# Fitting a minibinder to the helical face of a phasin

The binder covered a helical face of a bacterial phasin protein, where leucine, phenylalanine, methionine and alanine lay among polar side chains, plus a patch near the target's C-terminus.

Target sequence: METAKLAKQTLAFQKTMFDNSYNAMLMVQDQSEKVLNSYLDQLPWVTEESKSSLKSSIDMAKQARDDFKKAVEDGFAKFEELIEEK

Starting 88-residue minibinder: SRIKALFDEIDELEDIIKKIMKVVKDKKFKKELKKELKKVDKMRKKVKDMESSDSSDEDIDKLIFKIQNEMYDVSQSLLPILMPELFN

Folding the sequences together gives this model.
């Protein structure tokens, strides 16, 4: 009982730290993407094909980031479930 | 404020570690918990030092991000101590 209560408290703290860090990372990545696109739009030698290829690469990175969050969240849920069974 | 919230989170982590130390009997695990508590003390000092300086908003945000990641790592180390049967 006491150990399970402390484990739940520890897990809740972990979730909060992860959410804060992830959201901060999202904000930085979104701002960086805007700055990059604005810079590339100012360069006349950068083709639309090159910009489209970069966009595709950024979208792939965003998908990997979202998959990572999902995996972490699934881990939290599984661990919470295991703690509840005690 | 963001700084006050960060101090509150550091205090919460410290409280969690101290509570775990009360229920854990293994001498090796207690030694590990003392090491983690020292890390928390260093985090608090870093935040205090930054709070008393003329830090930019960017530097404050970077420190907050760094400290929260450190707190996540510390909290992750606590679960195997509390429930070693769930970690093989």
């Amino acid at each position: 009982m006491e150990t399970a209560k402390l484990a739940k408290q520890t897990l809740a703290f972990q979730k909060t730290m992860f959410d804060n860090s992830y959201n901060a990372m999202l904000m930085v990545q979104d701002q960086s993407e805007k700055v990059l696109n604005s810079y590339l739009d100012q360069l006349p030698w950068v083709t639309e094909e090159s910009k489209s290829s970069l966009k595709s690469s950024i979208d792939m990175a965003k998908q990997a980031r979202d998959d990572f969050k999902k995996a972490v969240e699934d881990g939290f849920a599984k661990f919470e479930e295991l703690i509840e069974e005690k | 404020s963001r700084i006050k919230a960060l101090f509150d989170e550091i205090d919460e982590l410290e409280d969690i570690i101290k509570k775990i130390m009360k229920v854990v009997k293994d001498k090796k695990f207690k030694k590990e918990l003392k090491k983690e508590l020292k890390k928390v003390d260093k985090m608090r000092k870093k935040v205090k030092d930054m709070e008393s300086s003329d830090s930019s908003d960017e530097d404050i945000d970077k420190l907050i991000f760094k400290i929260q990641n450190e707190m996540y790592d510390v909290s992750q180390s606590l679960l195997p101590i509390l429930m070693p049967e769930l970690f093989n």

All structures and outcomes here were computed, not measured. Each design was built from the best one so far, called the reference, and compared with it. Substitutions always refer to the binder, which approached with helix 1, helix 3 and its C-terminal tail.

## Helix 3 and the tail

The modeled complex suggested that Gln68Gly, Met71Leu and Phe87Asn loosened binding relative to the starting design. In helix 3, Gln68 had rested on target Met17 and Asn20, whereas glycine only grazed the surface. The tail's Phe87 had met target Phe79, but asparagine found no lasting partner. Leu71 kept methionine's contacts, so lost packing at the other two positions seemed the likelier cause.

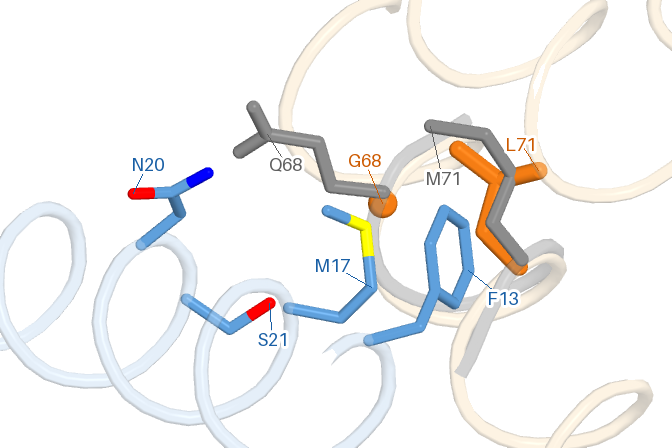
Met71Leu and Gln68Gly, with old side chains in gray, new ones in orange, and target Phe13, Met17, Asn20 and Ser21 in blue. These views use one predicted model apiece and draw its polar contacts as dashes; the text goes by what most predictions agree on, which may be fewer bonds.

Once Glu58Tyr, Asn69Thr and Ser75Ala were in helix 3, predicted affinity was higher. Unlike glutamate, Tyr58 reached target Val28 and Gln31 and hydrogen-bonded to target Ser32. Thr69 gave up a hydrogen bond to target Ser21, while Ala75 stayed against target Gln14 without serine's backbone hydrogen bond or its contact with target Phe13. No substitution could be credited alone, and all three entered the new reference.

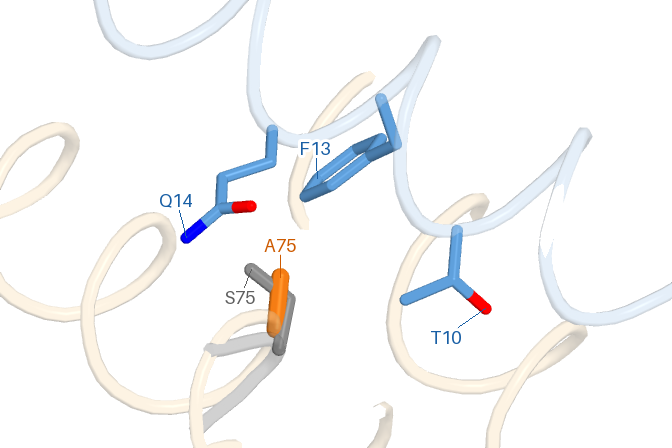
Ser75Ala beside target Thr10, Phe13 and Gln14.

The Glu12Gln, Gln76Asn and Leu79Val design was predicted to bind neither more strongly nor more weakly, so the reference stood. Gln12 in helix 1 still touched target Phe13. In helix 3, the shorter Asn76 still hydrogen-bonded to target Gln14, and Val79 still met target Thr10 and Phe79.

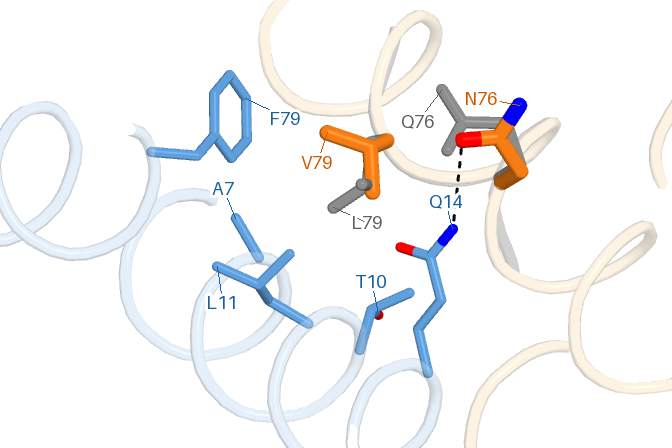
Leu79Val and Gln76Asn with target Ala7, Thr10, Gln14 and Phe79.

The computed verdict on Leu13Phe, Tyr58Met and Leu79Gln was unchanged binding, and none was kept. The new helix 1 ring retained leucine's contact with target Phe13, and Met58 lay against target Gln31 and Ser32. Gln79 added hydrogen bonds to the target's Ala7 backbone and Gln14, but binder Tyr72 and Gln76 lost theirs to that same glutamine, perhaps an even trade.

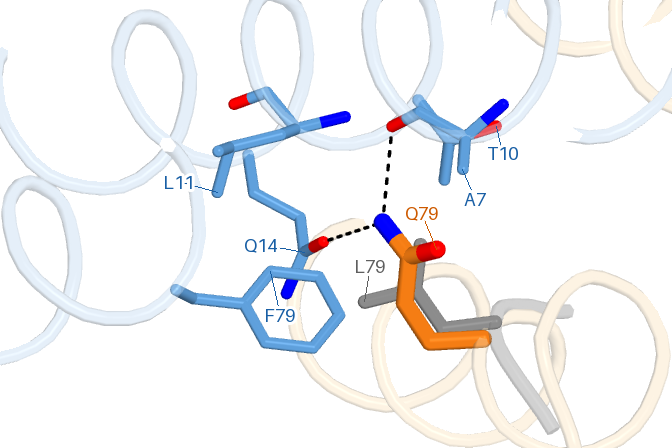
Leu79Gln among target Ala7, Thr10, Gln14 and Phe79.

## Binder positions 58 and 72

With Ile16Asn, Tyr58Met and Tyr72Met included, the binder was expected to underperform the reference by a wide margin. Ile16 in helix 1 had covered target Gln9 and Phe13, while the polar asparagine merely brushed the ring. Met72 lost tyrosine's contact with target Phe76 and its backbone hydrogen bond to target Gln14. Met58 had already appeared in a neutral design, which pointed toward the other two substitutions.

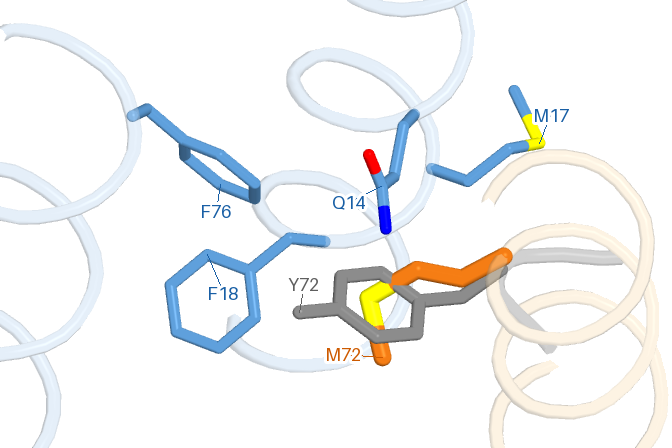
Tyr72Met with target Gln14, Met17, Phe18 and Phe76.

Predicted affinity sank below the reference with Tyr58Lys, Thr69Tyr and Gln76His. Lys58 abandoned tyrosine's packing and only skimmed target Ser32, and binder Asp61 left target Met27. Tyr69 gained nothing from its bulk. His76 kept a hydrogen bond to target Gln14, although binder Tyr72 lost its own, so the cost could have arisen at either site.

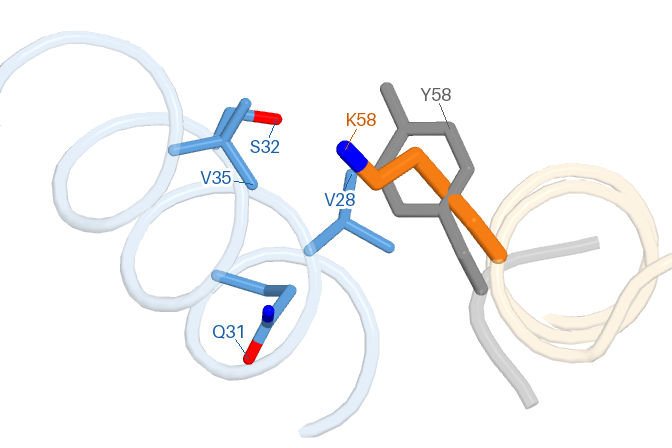
Tyr58Lys near target Val28, Gln31, Ser32 and Val35.

Modeling suggested that Tyr58Phe, Met71Leu and Tyr72Phe weakened binding. Phe58, lacking a hydroxyl, lost the hydrogen bond to target Ser32, but Met58 had lacked it too in a neutral design. Leu71 and Phe72 kept their predecessors' partners, so the contacts did not readily explain the decline.

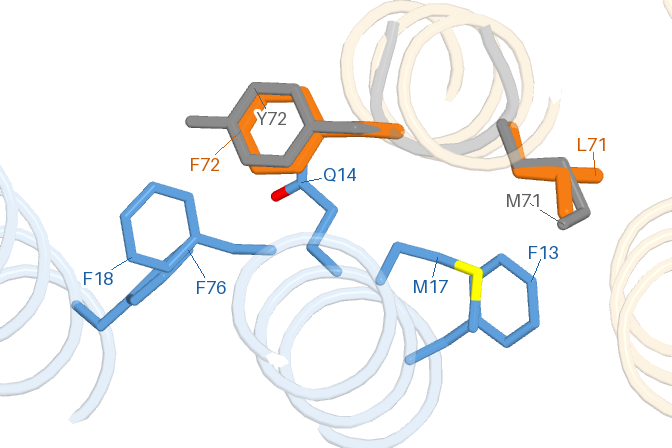
Tyr72Phe and Met71Leu with target Phe13, Gln14, Met17, Phe18 and Phe76.

## Along the target helix from Leu6 to Ser21

With Leu13Val, Lys19Leu and Thr69Asn in the sequence, predicted affinity was unchanged, and the reference stayed. In helix 1, Val13 still met target Phe13, and Leu19 took over lysine's contact with target Leu6. Asn69 recovered its hydrogen bond to target Ser21 as binder Gln68 lost one to that residue's backbone.

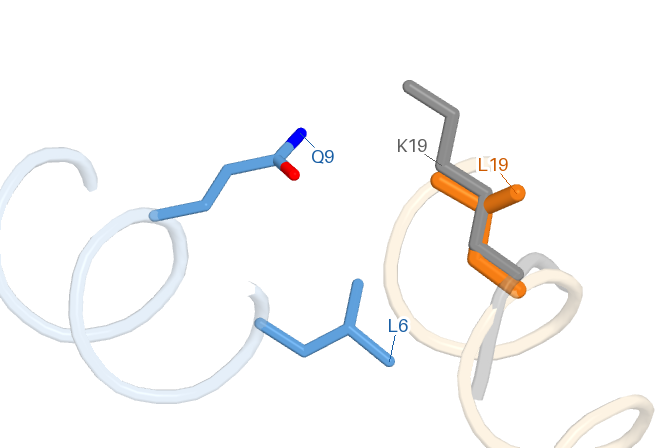
Lys19Leu next to target Leu6 and Gln9.

The Leu13Val, Gln68Thr and Ala75Gln design came out as the weaker predicted binder. Val13 had just been tolerated, and Thr68 preserved glutamine's contacts with target Met17, Asn20 and Ser21. Gln75 spread beyond target Gln14 onto Thr10 and Phe13. It may have crowded a site suited to a small residue, though the contacts showed no clear defect.

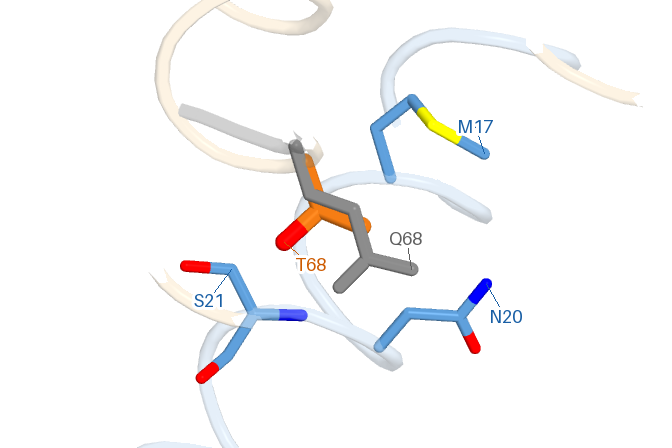
Gln68Thr with target Met17, Asn20 and Ser21.

For Glu9Gln, Tyr58Glu and Glu85Gln, the computed verdict was unchanged binding, and none was adopted. Gln9 in helix 1 stayed on target Met17 but dropped the hydrogen bond to target Asn20, and the tail's Gln85 lost a faint touch on target Lys86. Glu58 had no stable partner, and neighboring binder residues released target Ala24, Met27 and Val28. That outer patch therefore looked dispensable.

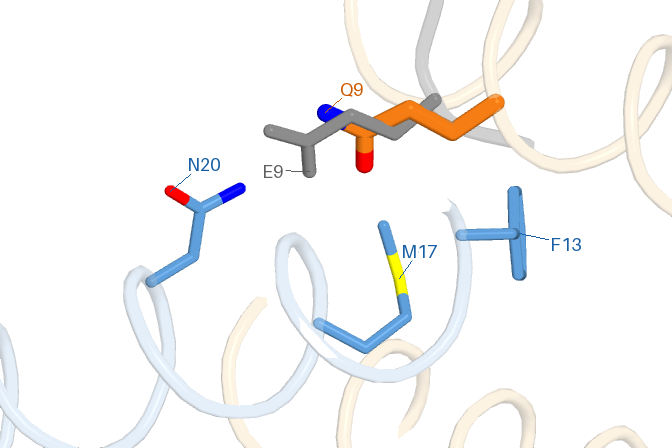
Glu9Gln beside target Phe13, Met17 and Asn20.

## The ends and middle of the helix 3 contact

With Asp61Tyr, Ile64Tyr and Leu82Ser included, the binder was expected to fall far short of the reference. Asp61 and Ile64 had touched target Met27 and Ala24, respectively, and binder Leu82 had nestled against target Thr3, Leu6 and Ala7. The design could not be placed reliably on the target, so its contacts were unknown. Added bulk or lost nonpolar packing could have been responsible.

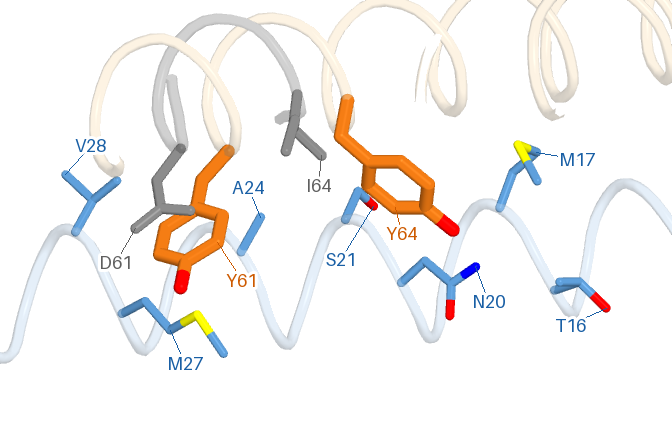
Asp61Tyr and Ile64Tyr, laid onto the reference pose, near target Asn20, Ala24, Met27 and Val28.

Predicted affinity dropped far below the reference with Leu13Tyr, Leu79Tyr and Leu82Ser. These leucines had met target Phe13, target Thr10 and Phe79, and the patch around target Leu6, respectively. Again no trustworthy complex emerged. The shared Leu82Ser suggested that a small polar residue could not cover that patch, although it was never tested alone.

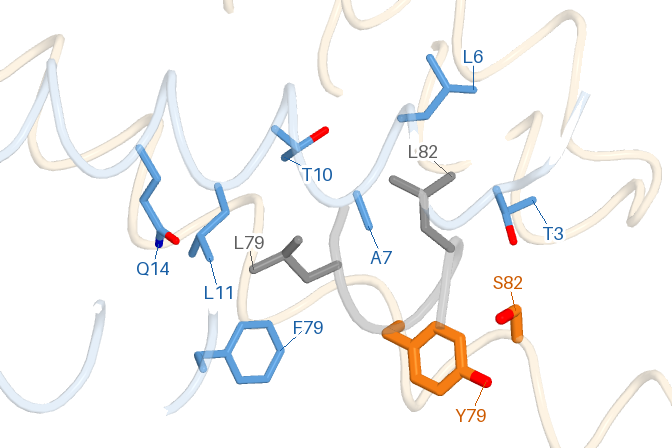
Leu79Tyr and Leu82Ser, overlaid on the reference pose, with target Thr3, Leu6, Ala7, Thr10 and Phe79.

The modeling indicated that Glu9Ile, Ile16Met and Tyr72Leu greatly loosened binding. The binder's placement was too uncertain to reveal new contacts. Like an earlier large loss, this design replaced both Ile16, which had lain on target Gln9 and Phe13, and Tyr72, which had met target Phe18 and Phe76. Hydrophobic replacements alone were apparently not enough, so shape may have mattered.

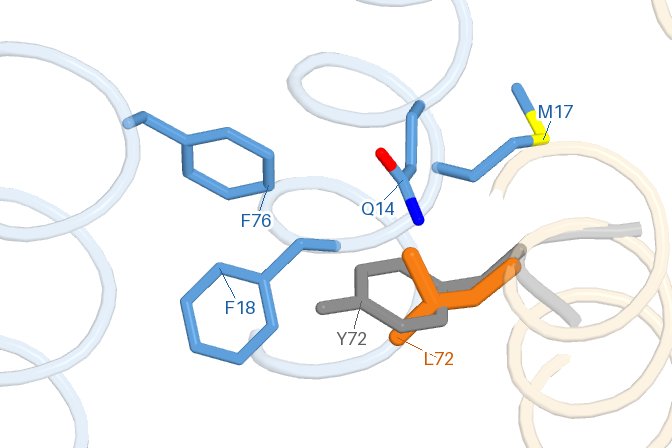
Tyr72Leu, superimposed on the reference pose, with target Gln14, Met17, Phe18 and Phe76.

## Binder positions 9 and 79 and their neighbors

Once Glu9Leu, Asp61Asn and Leu79Gln were in place, predicted affinity was higher, and this design became the reference. Leu9 gave up the hydrogen bond to target Asn20 but covered both Phe13 and Met17 of the target, a nonpolar surface plausibly better suited to leucine. Gln79 kept leucine's packing and hydrogen-bonded to the target's Ala7 backbone and Gln14. Asn61 and Tyr58 disengaged from the outer patch. Since Gln79 had also appeared in a neutral design, Leu9 was a likely but unproven contributor.

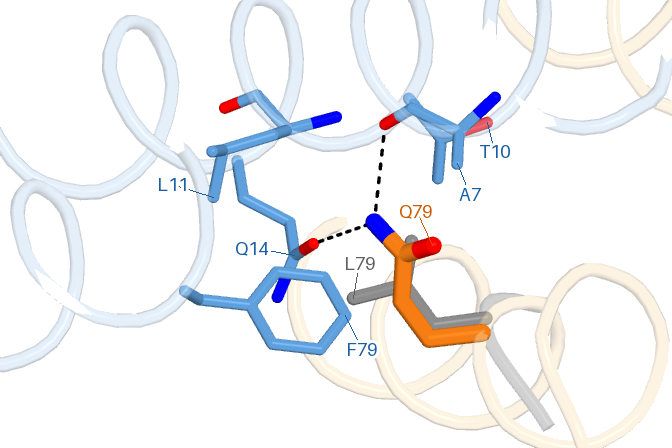
Leu79Gln with target Ala7, Thr10, Leu11, Gln14 and Phe79.

The Gln68Tyr, Glu70Gln and Gln79Leu design was predicted to be neither stronger nor weaker than this reference, and was not kept. Tyr68 lost a hydrogen bond to target Asn20 while adding contact with target Ser21, and position 70 remained off the interface. Leu79 kept the packing without glutamine's hydrogen bonds, suggesting that those were optional.

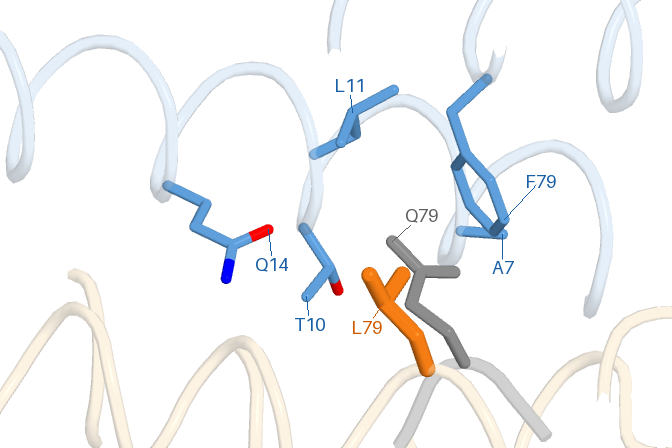
Gln79Leu beside target Ala7, Thr10, Gln14 and Phe79.

The computed verdict on Leu9Gln, Leu13Ala and Leu82Met was sharply reduced binding. Binder Gln9 no longer reached target Phe13, and Ala13 still touched that ring but offered less surface. Met82 lost target Thr3, while binder Gln68 lost its packing on target Met17 and its hydrogen bond to target Asn20. Thinner nonpolar coverage at several sites may have added up.

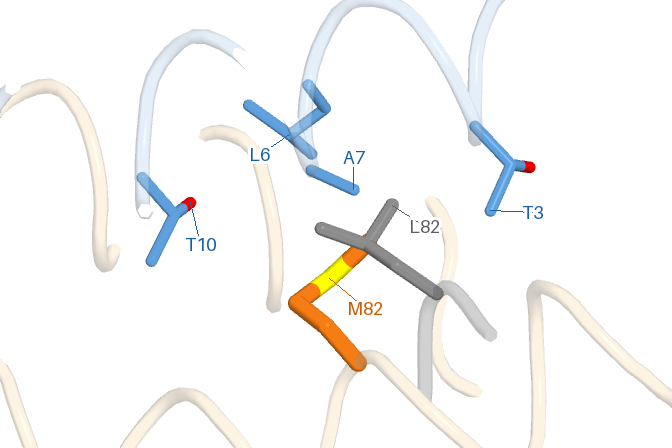
Leu82Met with target Thr3, Leu6, Ala7 and Thr10.

## The whole interface

The best design overall carried Glu9Leu, Glu58Tyr, Asp61Asn, Asn69Thr, Ser75Ala and Leu79Gln. Its interface was modeled with confidence, and it was predicted to bind better than the starting design.

Final sequence: SRIKALFDLIDELEDIIKKIMKVVKDKKFKKELKKELKKVDKMRKKVKDMESSDSSDYDINKLIFKIQTEMYDVAQSLQPILMPELFN

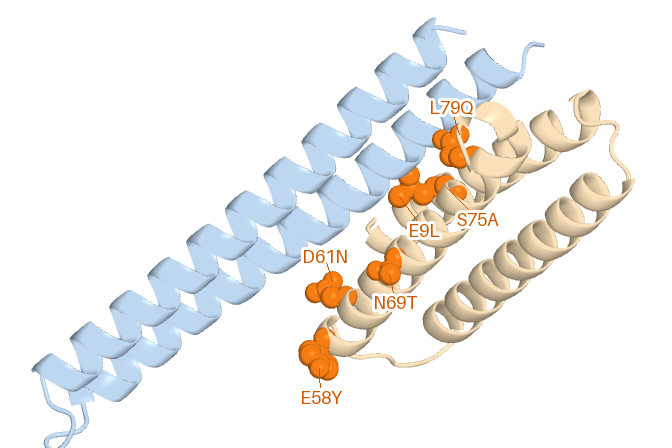
The final complex, with the target in pale blue, the binder in pale orange and side chains that differ from the start as orange spheres.

The predictions favored nonpolar coverage of the target from Leu6 to Met17, though every positional preference was inferred from grouped substitutions. On the binder, that meant leucine at 9, a hydrophobic residue at 13, isoleucine at 16 and methionine at 71 around target Phe13. It also meant tyrosine at 72 toward target Phe76, a small residue at 75, leucine at 82 against target Leu6 and Ala7, and phenylalanine at 87 on target Phe79.

Binder position 79 accepted leucine, valine or glutamine, and extra hydrogen bonds or reach toward target Val28 brought no dependable gain. The predictions argued against small or polar replacements for binder Ile16 and Leu82, against replacing Tyr72 or stripping position 68 to glycine, and against assuming that one hydrophobic side chain could stand in for another at positions 16, 71, 72 and 82.